Mutating an antibody Fv against Chlamydia pneumoniae CPn_0713

The target is protein CPn_0713/CP_0033/CPj0713/CpB0740 from Chlamydia pneumoniae.

Target sequence: MLEKLIKNFATYMGITSTLELDADGAYVLPISEVVKVRAQQNADNEIVLSASLGALPPSADTAKLYLQMMIGNLFGRETGGSALGLDSEGNVVMVRRFSGDTTYDDFVRHVESFMNFSETWLSDLGLGKQ

Starting Fv, numbered sequentially along each chain: VH: QVQLQESGPGLVKPSETLSLTCTVSGFSDDSNRWHWVRQAPGKGLEWLGVIFLSRNTFYNTPFTSRLTISVDTSKNQFSLKLSSVTAADTAVYYCARGAPPYLDHWGQGTLVTVSS VL: EIVLTQSPDFQSVTPKEKVTITCRASQSIEDHLHWYQQKPDQSPKLLIKHADELESGIPSRFSGSGSGTDFTLTINSLEAEDAATYYCQQSYIRLTTFGQGTKLEIK

In silico complex, binder last:
Amino acid sequence: MLEKLIKNFATYMGITSTLELDADGAYVLPISEVVKVRAQQNADNEIVLSASLGALPPSADTAKLYLQMMIGNLFGRETGGSALGLDSEGNVVMVRRFSGDTTYDDFVRHVESFMNFSETWLSDLGLGKQ
Amino acid sequence: QVQLQESGPGLVKPSETLSLTCTVSGFSDDSNRWHWVRQAPGKGLEWLGVIFLSRNTFYNTPFTSRLTISVDTSKNQFSLKLSSVTAADTAVYYCARGAPPYLDHWGQGTLVTVSS
Amino acid sequence: EIVLTQSPDFQSVTPKEKVTITCRASQSIEDHLHWYQQKPDQSPKLLIKHADELESGIPSRFSGSGSGTDFTLTINSLEAEDAATYYCQQSYIRLTTFGQGTKLEIK
């Protein structure tokens, strides 16, 4: 029941406005200034957190960065149980899945952990700099 | 088996900065919320603030101008600095771990006295 | 800010008696209320989470109830080691607060 979890989360964060769905059916959670964290529920009763970290610059050593991402995915320790990957446009994306039968407290733990790891990877990959 | 231990000077002069360190040992999981809570002698618990692994912080309203919480992951430590102290800042200071929303592990506490 | 008001501030109690402590929130906090025990010269210890969930290792004589604004901690056969100060804490918003405390002493 993602809608109820989102309402409780908005109250917790002190957000007075209603969080709305984006064009893809995800809530955008206003918890980071550098990473847009999205939450949606899939058909398998899972909550899916996602964040686009952006495209690698054309000058990047992409083979090295992809290797770093693959190593970070191994066993999930450097991603906090999340997965790094690429979307169909080549943007680096982080995704975390967990049961939709979650408690509110576990939902908050997942969201904040996901924010922490996504911000760390944004910085480690050299993305998001001005 | 998380264990927390506060350390720092027990005596601080008025107007100076109170500085404490919490050392974390044992197993530490992904819930990386590190809190400071204090208790003036004979008084109740007062939450000061929290720091996350991302180094984001959130402070109790009365302390926003004086309080800094920081973390040093290479030493498994997080720290508290409270500037411009007065006798009203005399208290036992606790560090604690919070898996949201509750504080499930606490240090032993350290008494800090603010006295001229 | 959410203010938590405990009652009573102090209670002198006899072993084996049932003891009830209350916590009242200044606004609804649903079930986001937690209870701690602090024995003399010790750090606080989590007893009950989410109003009624007993923490692992806590004796079953402790129980919690309530939701919204009114919450109760109950000790159903007081033992001497239960002499302590008890605090409630809300986590409904990130700016967490504690109640002022309820001190139990043995007669």
């Amino acid at each position: 029941m993602l809608e109820k979890l989102i309402k409780n989360f908005a109250t917790y964060m002190g957000i007075t406005s209603t969080l709305e769905l984006d064009a893809d059916g995800a809530y955008v959670l206003p918890i980071s200034e550098v990473v847009k964290v999205r939450a949606q529920q899939n058909a398998d009763n899972e909550i899916v957190l996602s964040a686009s970290l952006g495209a690698l610059p054309p000058s990047a050593d992409t083979a090295k960065l992809y290797l770093q991402m693959m190593i970070g995915n191994l066993f999930g320790r450097e991603t906090g149980g999340s997965a790094l990957g690429l979307d169909s446009e080549g943007n680096v994306v982080m995704v975390r899945r967990f049961s939709g039968d979650t408690t509110y407290d576990d939902f908050v733990r997942h969201v904040e952990s996901f924010m922490n790891f996504s911000e760390t990877w944004l910085s480690d990959l050299g993305l998001g700099k001005q | 088996q998380v264990q927390l231990q506060e350390s720092g000077p027990g005596l601080v002069k008025p107007s100076e900065t109170l500085s404490l360190t919490c050392t974390v040992s044992g197993f530490s999981d992904d819930s990386n919320r590190w809190h400071w809570v204090r208790q003036a002698p004979g008084k109740g618990l007062e939450w000061l603030g929290v720091i996350f692994l991302s180094r984001n912080t959130f402070y109790n309203t009365p302390f926003t101008s004086r309080l800094t919480i920081s973390v040093d992951t290479s030493k498994n430590q997080f720290s508290l600095k409270l500037s411009s102290v007065t006798a009203a800042d005399t208290a036992v200071y606790y560090c604690a771990r919070g898996a949201p929303p509750y504080l499930d592990h606490w240090g032993q506490g350290t008494l800090v006295t603010v006295s001229s | 800010e959410i203010v938590l008001t405990q009652s009573p501030d102090f209670q002198s109690v006899t072993p084996k008696e049932k003891v009830t402590i209350t916590c009242r929130a200044s606004q609804s906090i649903e079930d986001h209320l937690h209870w701690y025990q602090q024995k003399p010269d010790q750090s606080p210890k989590l007893l009950i989470k989410h109003a009624d969930e007993l923490e692992s290792g806590i004796p079953s004589r402790f129980s919690g109830s309530g939701s919204g604004t009114d919450f109760t901690l109950t000790i159903n056969s007081l033992e001497a080691e239960d002499a302590a100060t008890y605090y409630c804490q809300q986590s409904y918003i990130r700016l967490t607060t504690f109640g002022q405390g309820t001190k139990l002493e043995i007669k």

All structures and binding outcomes here are computer predictions, not measurements.

1. Heavy p.Phe52Lys + p.Pro101Lys scores below the parent, the starting Fv. Heavy Phe52 in CDR-H2 originally rests against target Glu112, and heavy Pro101 in CDR-H3 against target Asp105. Lysines might seem to suit those acids, but the model finds no reliable binding mode.

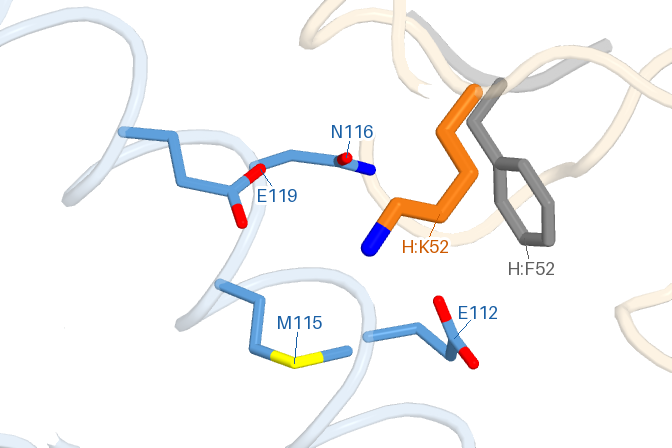
Heavy p.Phe52Lys near target Glu112 and Asn116, with the old side chain gray, the new one orange and target residues blue. Each close-up shows one of several predicted models, with close polar atoms joined by dashes; the description keeps to bonds found in a majority of the models.

2. Heavy p.Arg33Leu + light p.Glu30Thr + light p.Arg94Leu is predicted to be damaging. In the parent, heavy Arg33 bonds to target Tyr12 and Glu112, light Arg94 contacts target Tyr12 and Met13, and light Glu30 grazes target Asn8. The new complex is uncertain, and no single mutation can be blamed.

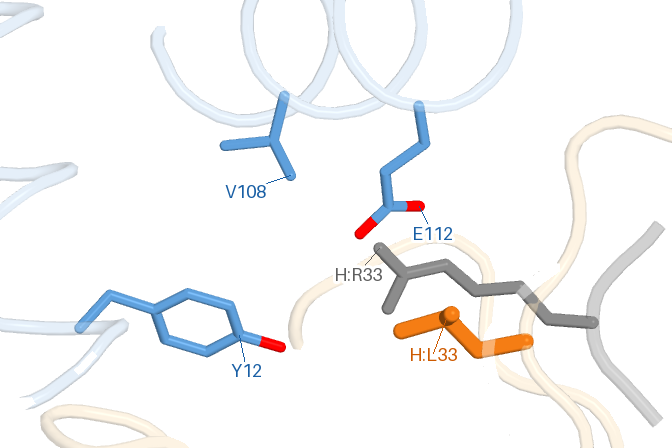
Heavy p.Arg33Leu with target Tyr12, Val108 and Glu112.

3. Light p.His32Phe + p.Tyr92Ser + p.Arg94Val scores level with the parent and is not kept. The original side chains lie against target Tyr104, Thr11 and the Tyr12/Met13 pair, respectively. Without a dependable new structure, contacts cannot explain the tolerance.

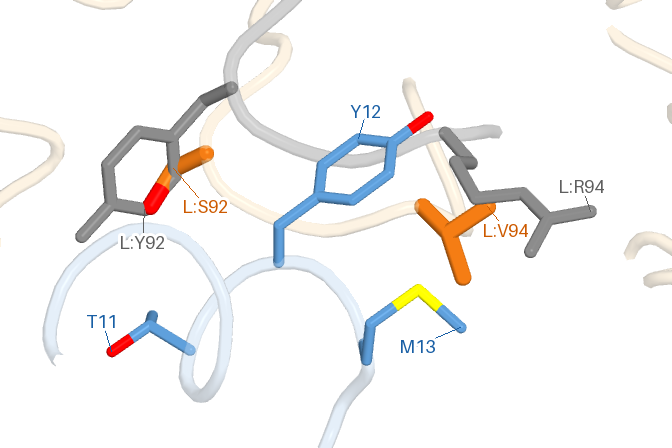
Light p.Arg94Val + p.Tyr92Ser with target Thr11, Tyr12 and Met13.

4. Heavy p.Leu53Pro comes out behind in the prediction. This CDR-H2 leucine only brushes target Asn116, and the mutant cannot be placed confidently. Proline restricts the backbone, which may be unhelpful in this particular parent.

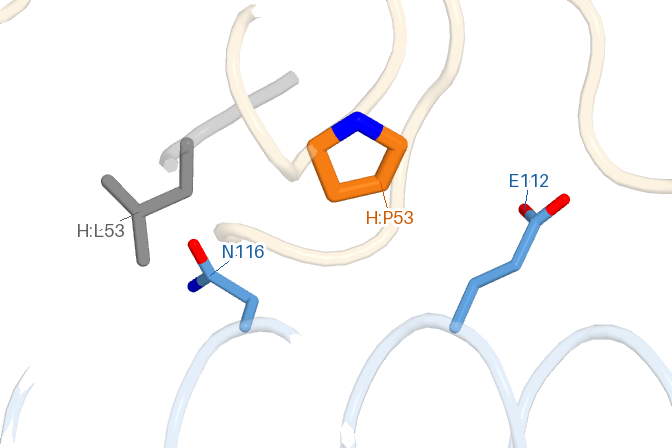
Heavy p.Leu53Pro with target Glu112 and Asn116.

5. Light p.Arg94Leu alone scores below the parent. The CDR-L3 arginine lies against target Tyr12 and Met13 and shares a backbone-to-backbone hydrogen bond with Tyr12. Leucine could in principle keep that bond, so side-chain fit may be the problem, though its placement is unresolved.

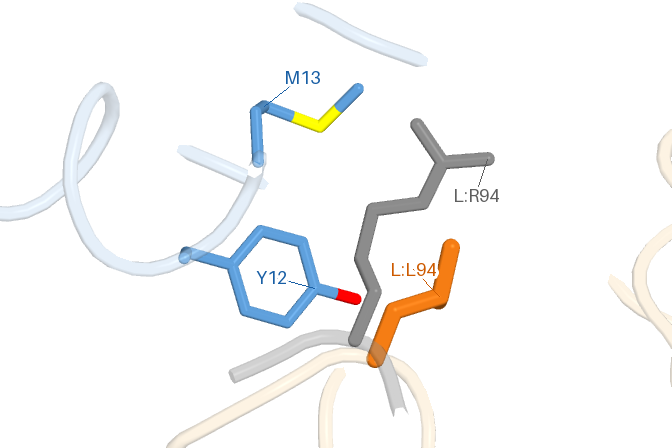
Light p.Arg94Leu with target Tyr12 and Met13.

6. Heavy p.Pro100Gln is predicted to be damaging. The CDR-H3 proline sits against target Arg109 and hydrogen-bonds to it through the backbone. The mutant has no trustworthy pose; perhaps the ring holds the loop in a useful shape.

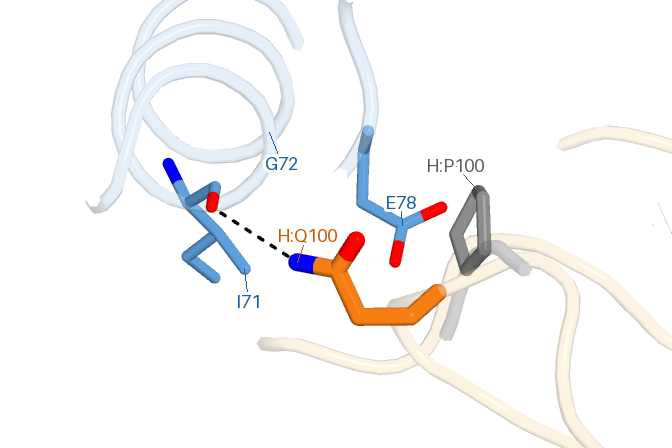
Heavy p.Pro100Gln, with the old binder overlaid on the new pose, near target Ile71, Gly72 and Glu78.

7. Heavy p.Arg33Asp comes out ahead and becomes the parent. This CDR-H1 position gives up a hydrogen bond to target Tyr12 and a salt bridge to target Glu112, and aspartate makes no stable contact in return. The contacts do not explain the gain, although removing arginine might let neighboring loops settle differently.

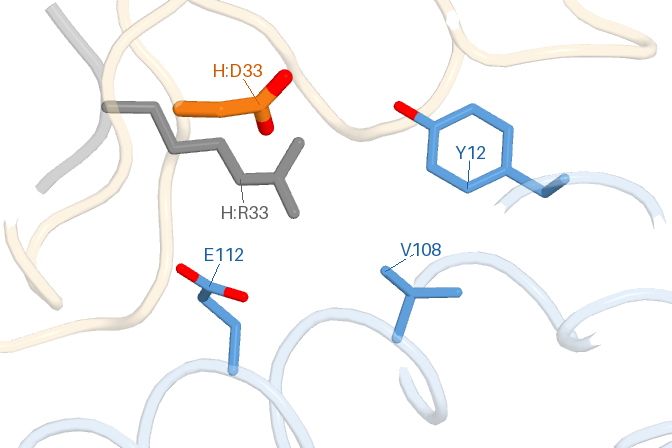
Heavy p.Arg33Asp with target Tyr12, Val108 and Glu112.

8. Heavy p.Asp29Ile + light p.Ile93Gly scores far below the parent. Heavy Asp29 has no consistent partner, light Ile93 only skims target Thr11 and Tyr12, and the mutant's docking is uncertain. Such sparse contacts cannot account for the loss, which may reflect altered loop conformations.

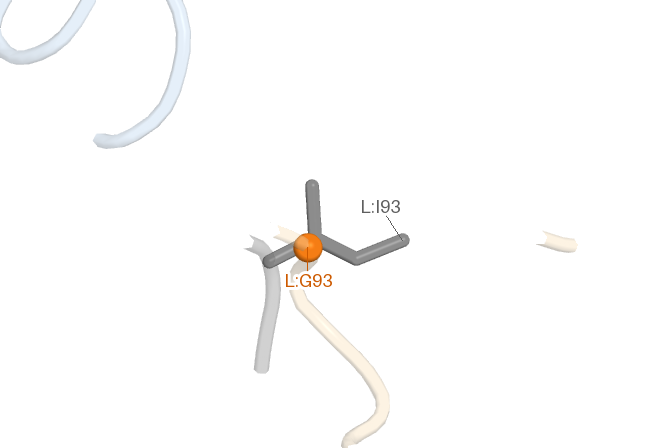
Light p.Ile93Gly, with the old binder overlaid on the new pose and no target residue close enough to draw.

9. Heavy p.Pro101Phe + light p.Ile93Thr + light p.Arg94Val is predicted to be advantageous, and all three carry forward. Where heavy Pro101 hardly reaches the target, phenylalanine nestles against target Tyr12, Tyr104, Asp105 and Val108. Light Thr93 stays peripheral, while light Val94 keeps the backbone bond to target Tyr12 but releases target Met13, which heavy Phe58 now contacts. Covering a largely aromatic and aliphatic patch with a ring plausibly drives the gain, but that mutation is never tested alone.

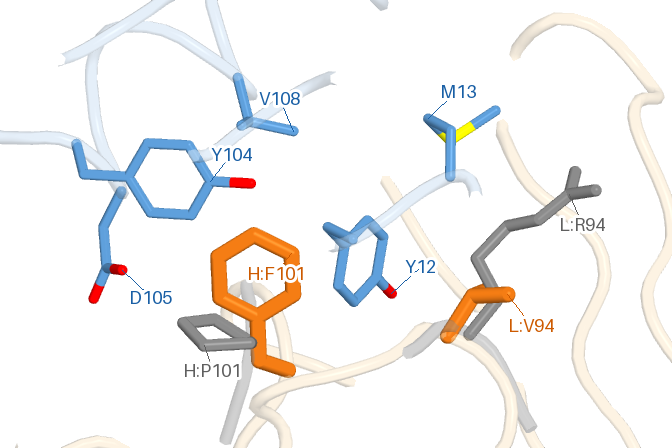
Heavy p.Pro101Phe + light p.Arg94Val with target Tyr12, Met13, Tyr104, Asp105 and Val108.

10. Heavy p.Leu53Pro + p.Ala99Asp scores above the parent and replaces it. Heavy Asp99 keeps alanine's backbone hydrogen bond to target Arg109 and adds a salt bridge, while heavy Tyr102 gains a hydrogen bond to the same arginine. Heavy Pro53 touches target Glu112 as well as Asn116. Since this proline loses on its own in design 4, the charge pair is the likelier contributor, though the background has also changed.

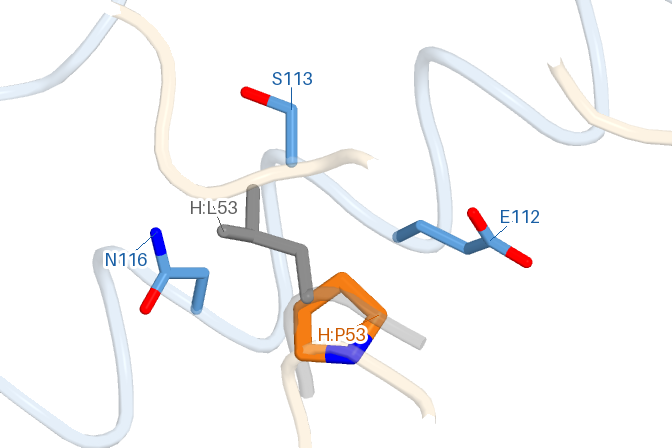
Heavy p.Leu53Pro with target Glu112, Ser113 and Asn116.

11. Heavy p.Asp30Tyr + light p.Glu30Leu is predicted to be tolerated, leaving the parent in place. Heavy position 30 loses its backbone hydrogen bond to target Asn116, but heavy Ser31 bonds there instead, possibly compensating. Light position 30 stays at the fringe near target Asn8.

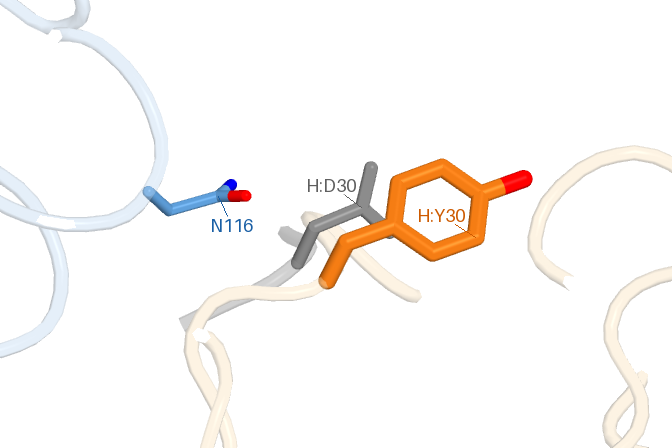
Heavy p.Asp30Tyr with target Asn116.

12. Heavy p.Asp33Trp + p.Pro53Phe + p.Pro100Gly comes out behind. Tryptophan replaces an acid near target Glu112 and contacts Val108 and Glu112, while phenylalanine reaches target Met115, Asn116 and Glu119. Glycine trades proline's packing against target Asp105, Val108 and Arg109 for a backbone bond to Tyr12, and heavy Asp99 loses its backbone bond to target Arg109. Disturbing CDR-H3 may outweigh the added aromatic contacts.

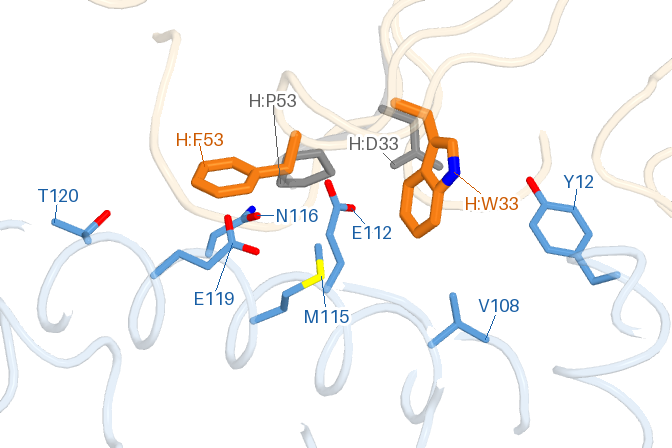
Heavy p.Pro53Phe + p.Asp33Trp with target Val108, Glu112, Met115, Asn116 and Glu119.

13. Heavy p.Ser31Gly + p.Asp33His scores about even and is not adopted. Histidine turns a like-charge approach to target Glu112 into a hydrogen bond and also meets target Tyr12. However, glycine gives up serine's contact with target Ser113, and heavy Asn56 loses its bond to the target Ile31 backbone, so the effects may cancel.

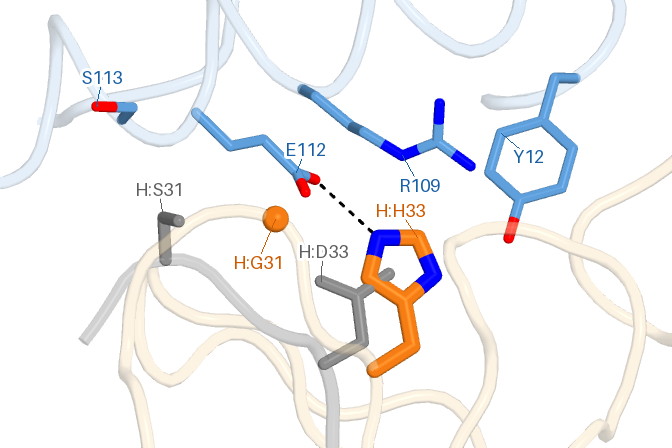
Heavy p.Asp33His + p.Ser31Gly with target Tyr12, Arg109, Glu112 and Ser113.

14. Light p.His50Arg + p.Tyr92Lys is predicted to be tolerated, and the parent stays. In CDR-L2, arginine replaces histidine's hydrogen bond and packing at target Asp105 with a salt bridge. Lysine lies against target Thr11 as tyrosine does. Exchanging one polar partner for another apparently adds little here.

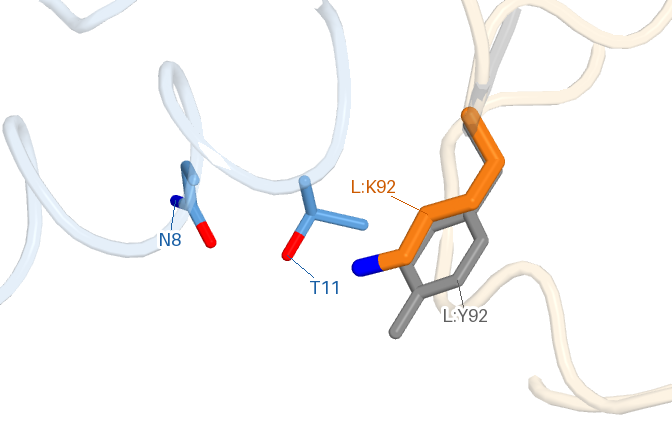
Light p.Tyr92Lys with target Asn8 and Thr11.

15. Heavy p.Pro100Asp + light p.Ser91Val comes out far behind in the prediction. Heavy Pro100 fits against target Asp105, Val108 and Arg109, whereas light Ser91 scarcely meets target Tyr12. No reliable complex emerges. Losing the ring and putting an acid near target Asp105 could both hurt, but the valine may also contribute.

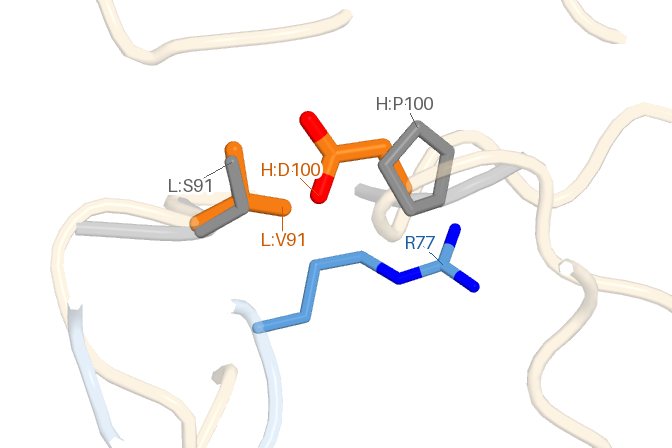
Heavy p.Pro100Asp + light p.Ser91Val, with the old binder overlaid on the new pose, near target Arg77.

16. Heavy p.Ser54Tyr is predicted to be advantageous and is kept. The CDR-H2 serine contacts target Met115, and tyrosine keeps that contact while adding target Glu112. The gain belongs to this one mutation, probably because the ring covers more of the helix surface.

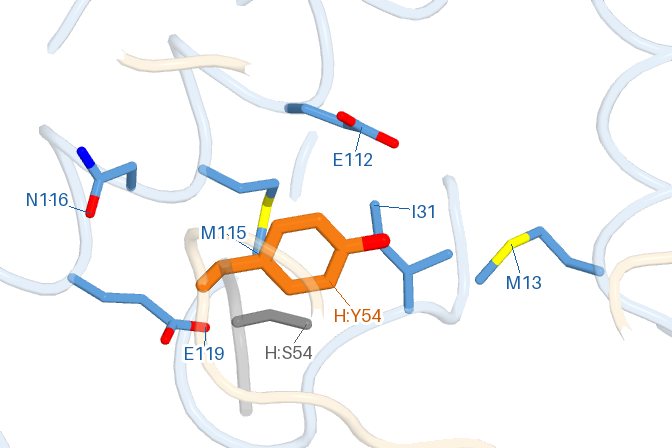
Heavy p.Ser54Tyr with target Met13, Ile31, Glu112 and Met115.

17. Heavy p.Asp33Trp + p.Pro53Phe + p.Pro100Gly, now alongside heavy Tyr54, scores far below the parent. Tryptophan contacts target Tyr12, Val108 and Glu112, and phenylalanine meets target Ile31, Glu112 and Met115. Glycine again forfeits proline's packing, and heavy Tyr54 loses target Glu112. Competition between neighboring rings may explain the larger drop.

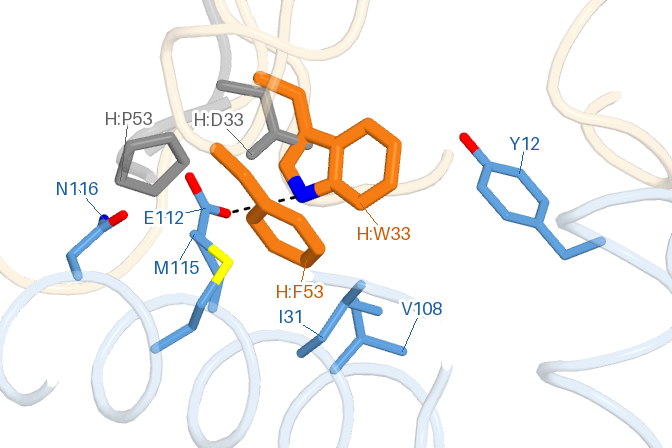
Heavy p.Pro53Phe + p.Asp33Trp with target Tyr12, Ile31, Val108, Glu112 and Met115.

18. Heavy p.Phe58Tyr scores level with the parent and is not retained. Either ring rests against target Met13, and the added hydroxyl finds no hydrogen-bond partner on the target.

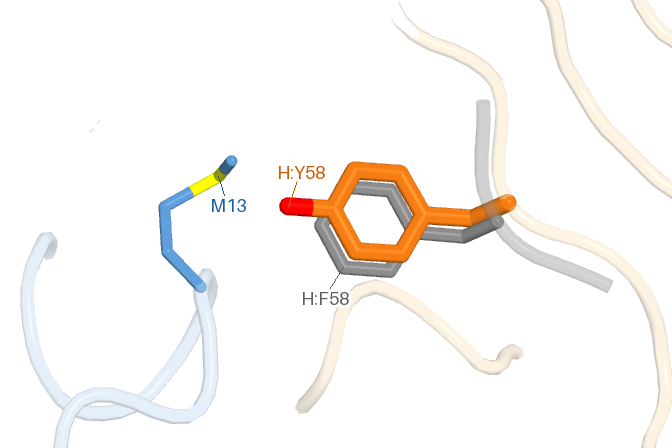
Heavy p.Phe58Tyr with target Met13.

The best overall is design 16, which scores far above the start and has a confidently predicted interface. It carries heavy p.Arg33Asp + p.Leu53Pro + p.Ser54Tyr + p.Ala99Asp + p.Pro101Phe and light p.Ile93Thr + p.Arg94Val.

Final Fv: VH: QVQLQESGPGLVKPSETLSLTCTVSGFSDDSNDWHWVRQAPGKGLEWLGVIFPYRNTFYNTPFTSRLTISVDTSKNQFSLKLSSVTAADTAVYYCARGDPFYLDHWGQGTLVTVSS VL: EIVLTQSPDFQSVTPKEKVTITCRASQSIEDHLHWYQQKPDQSPKLLIKHADELESGIPSRFSGSGSGTDFTLTINSLEAEDAATYYCQQSYTVLTTFGQGTKLEIK

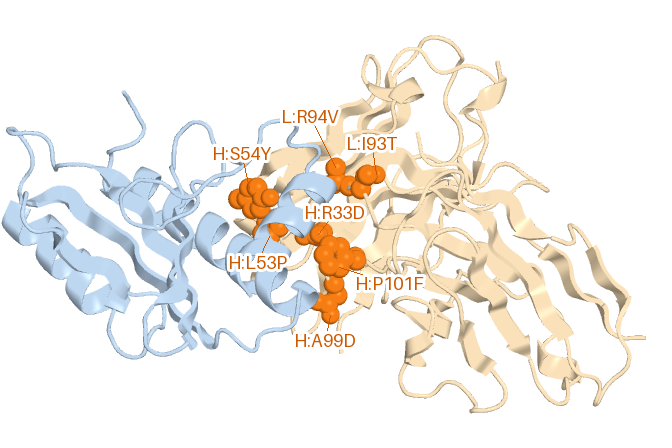
The final complex, with the target pale blue, the binder pale orange and mutated side chains as orange spheres.

Against this target, the predictions favor a CDR-H3 with an acid at heavy 99 and tyrosine at heavy 102 for target Arg109, proline at heavy 100, and an aromatic ring at heavy 101 for target Tyr12, Tyr104 and Val108. They also favor tyrosine at heavy 54 across target Glu112 and Met115. Rings at heavy 52 and 58 cover target Met13, valine at light 94 preserves the backbone bond to target Tyr12, and histidine or arginine at light 50 serves target Asp105. Heavy 33 does better with aspartate than arginine, despite the nearby target Glu112.

The predictions disfavor leucine at light 94 and every tested replacement of heavy Pro100. Lysines at heavy 52 and 101, glycine at light 93, and bulky rings at heavy 33 and 53 also look risky, though each appears only in combination with other mutations.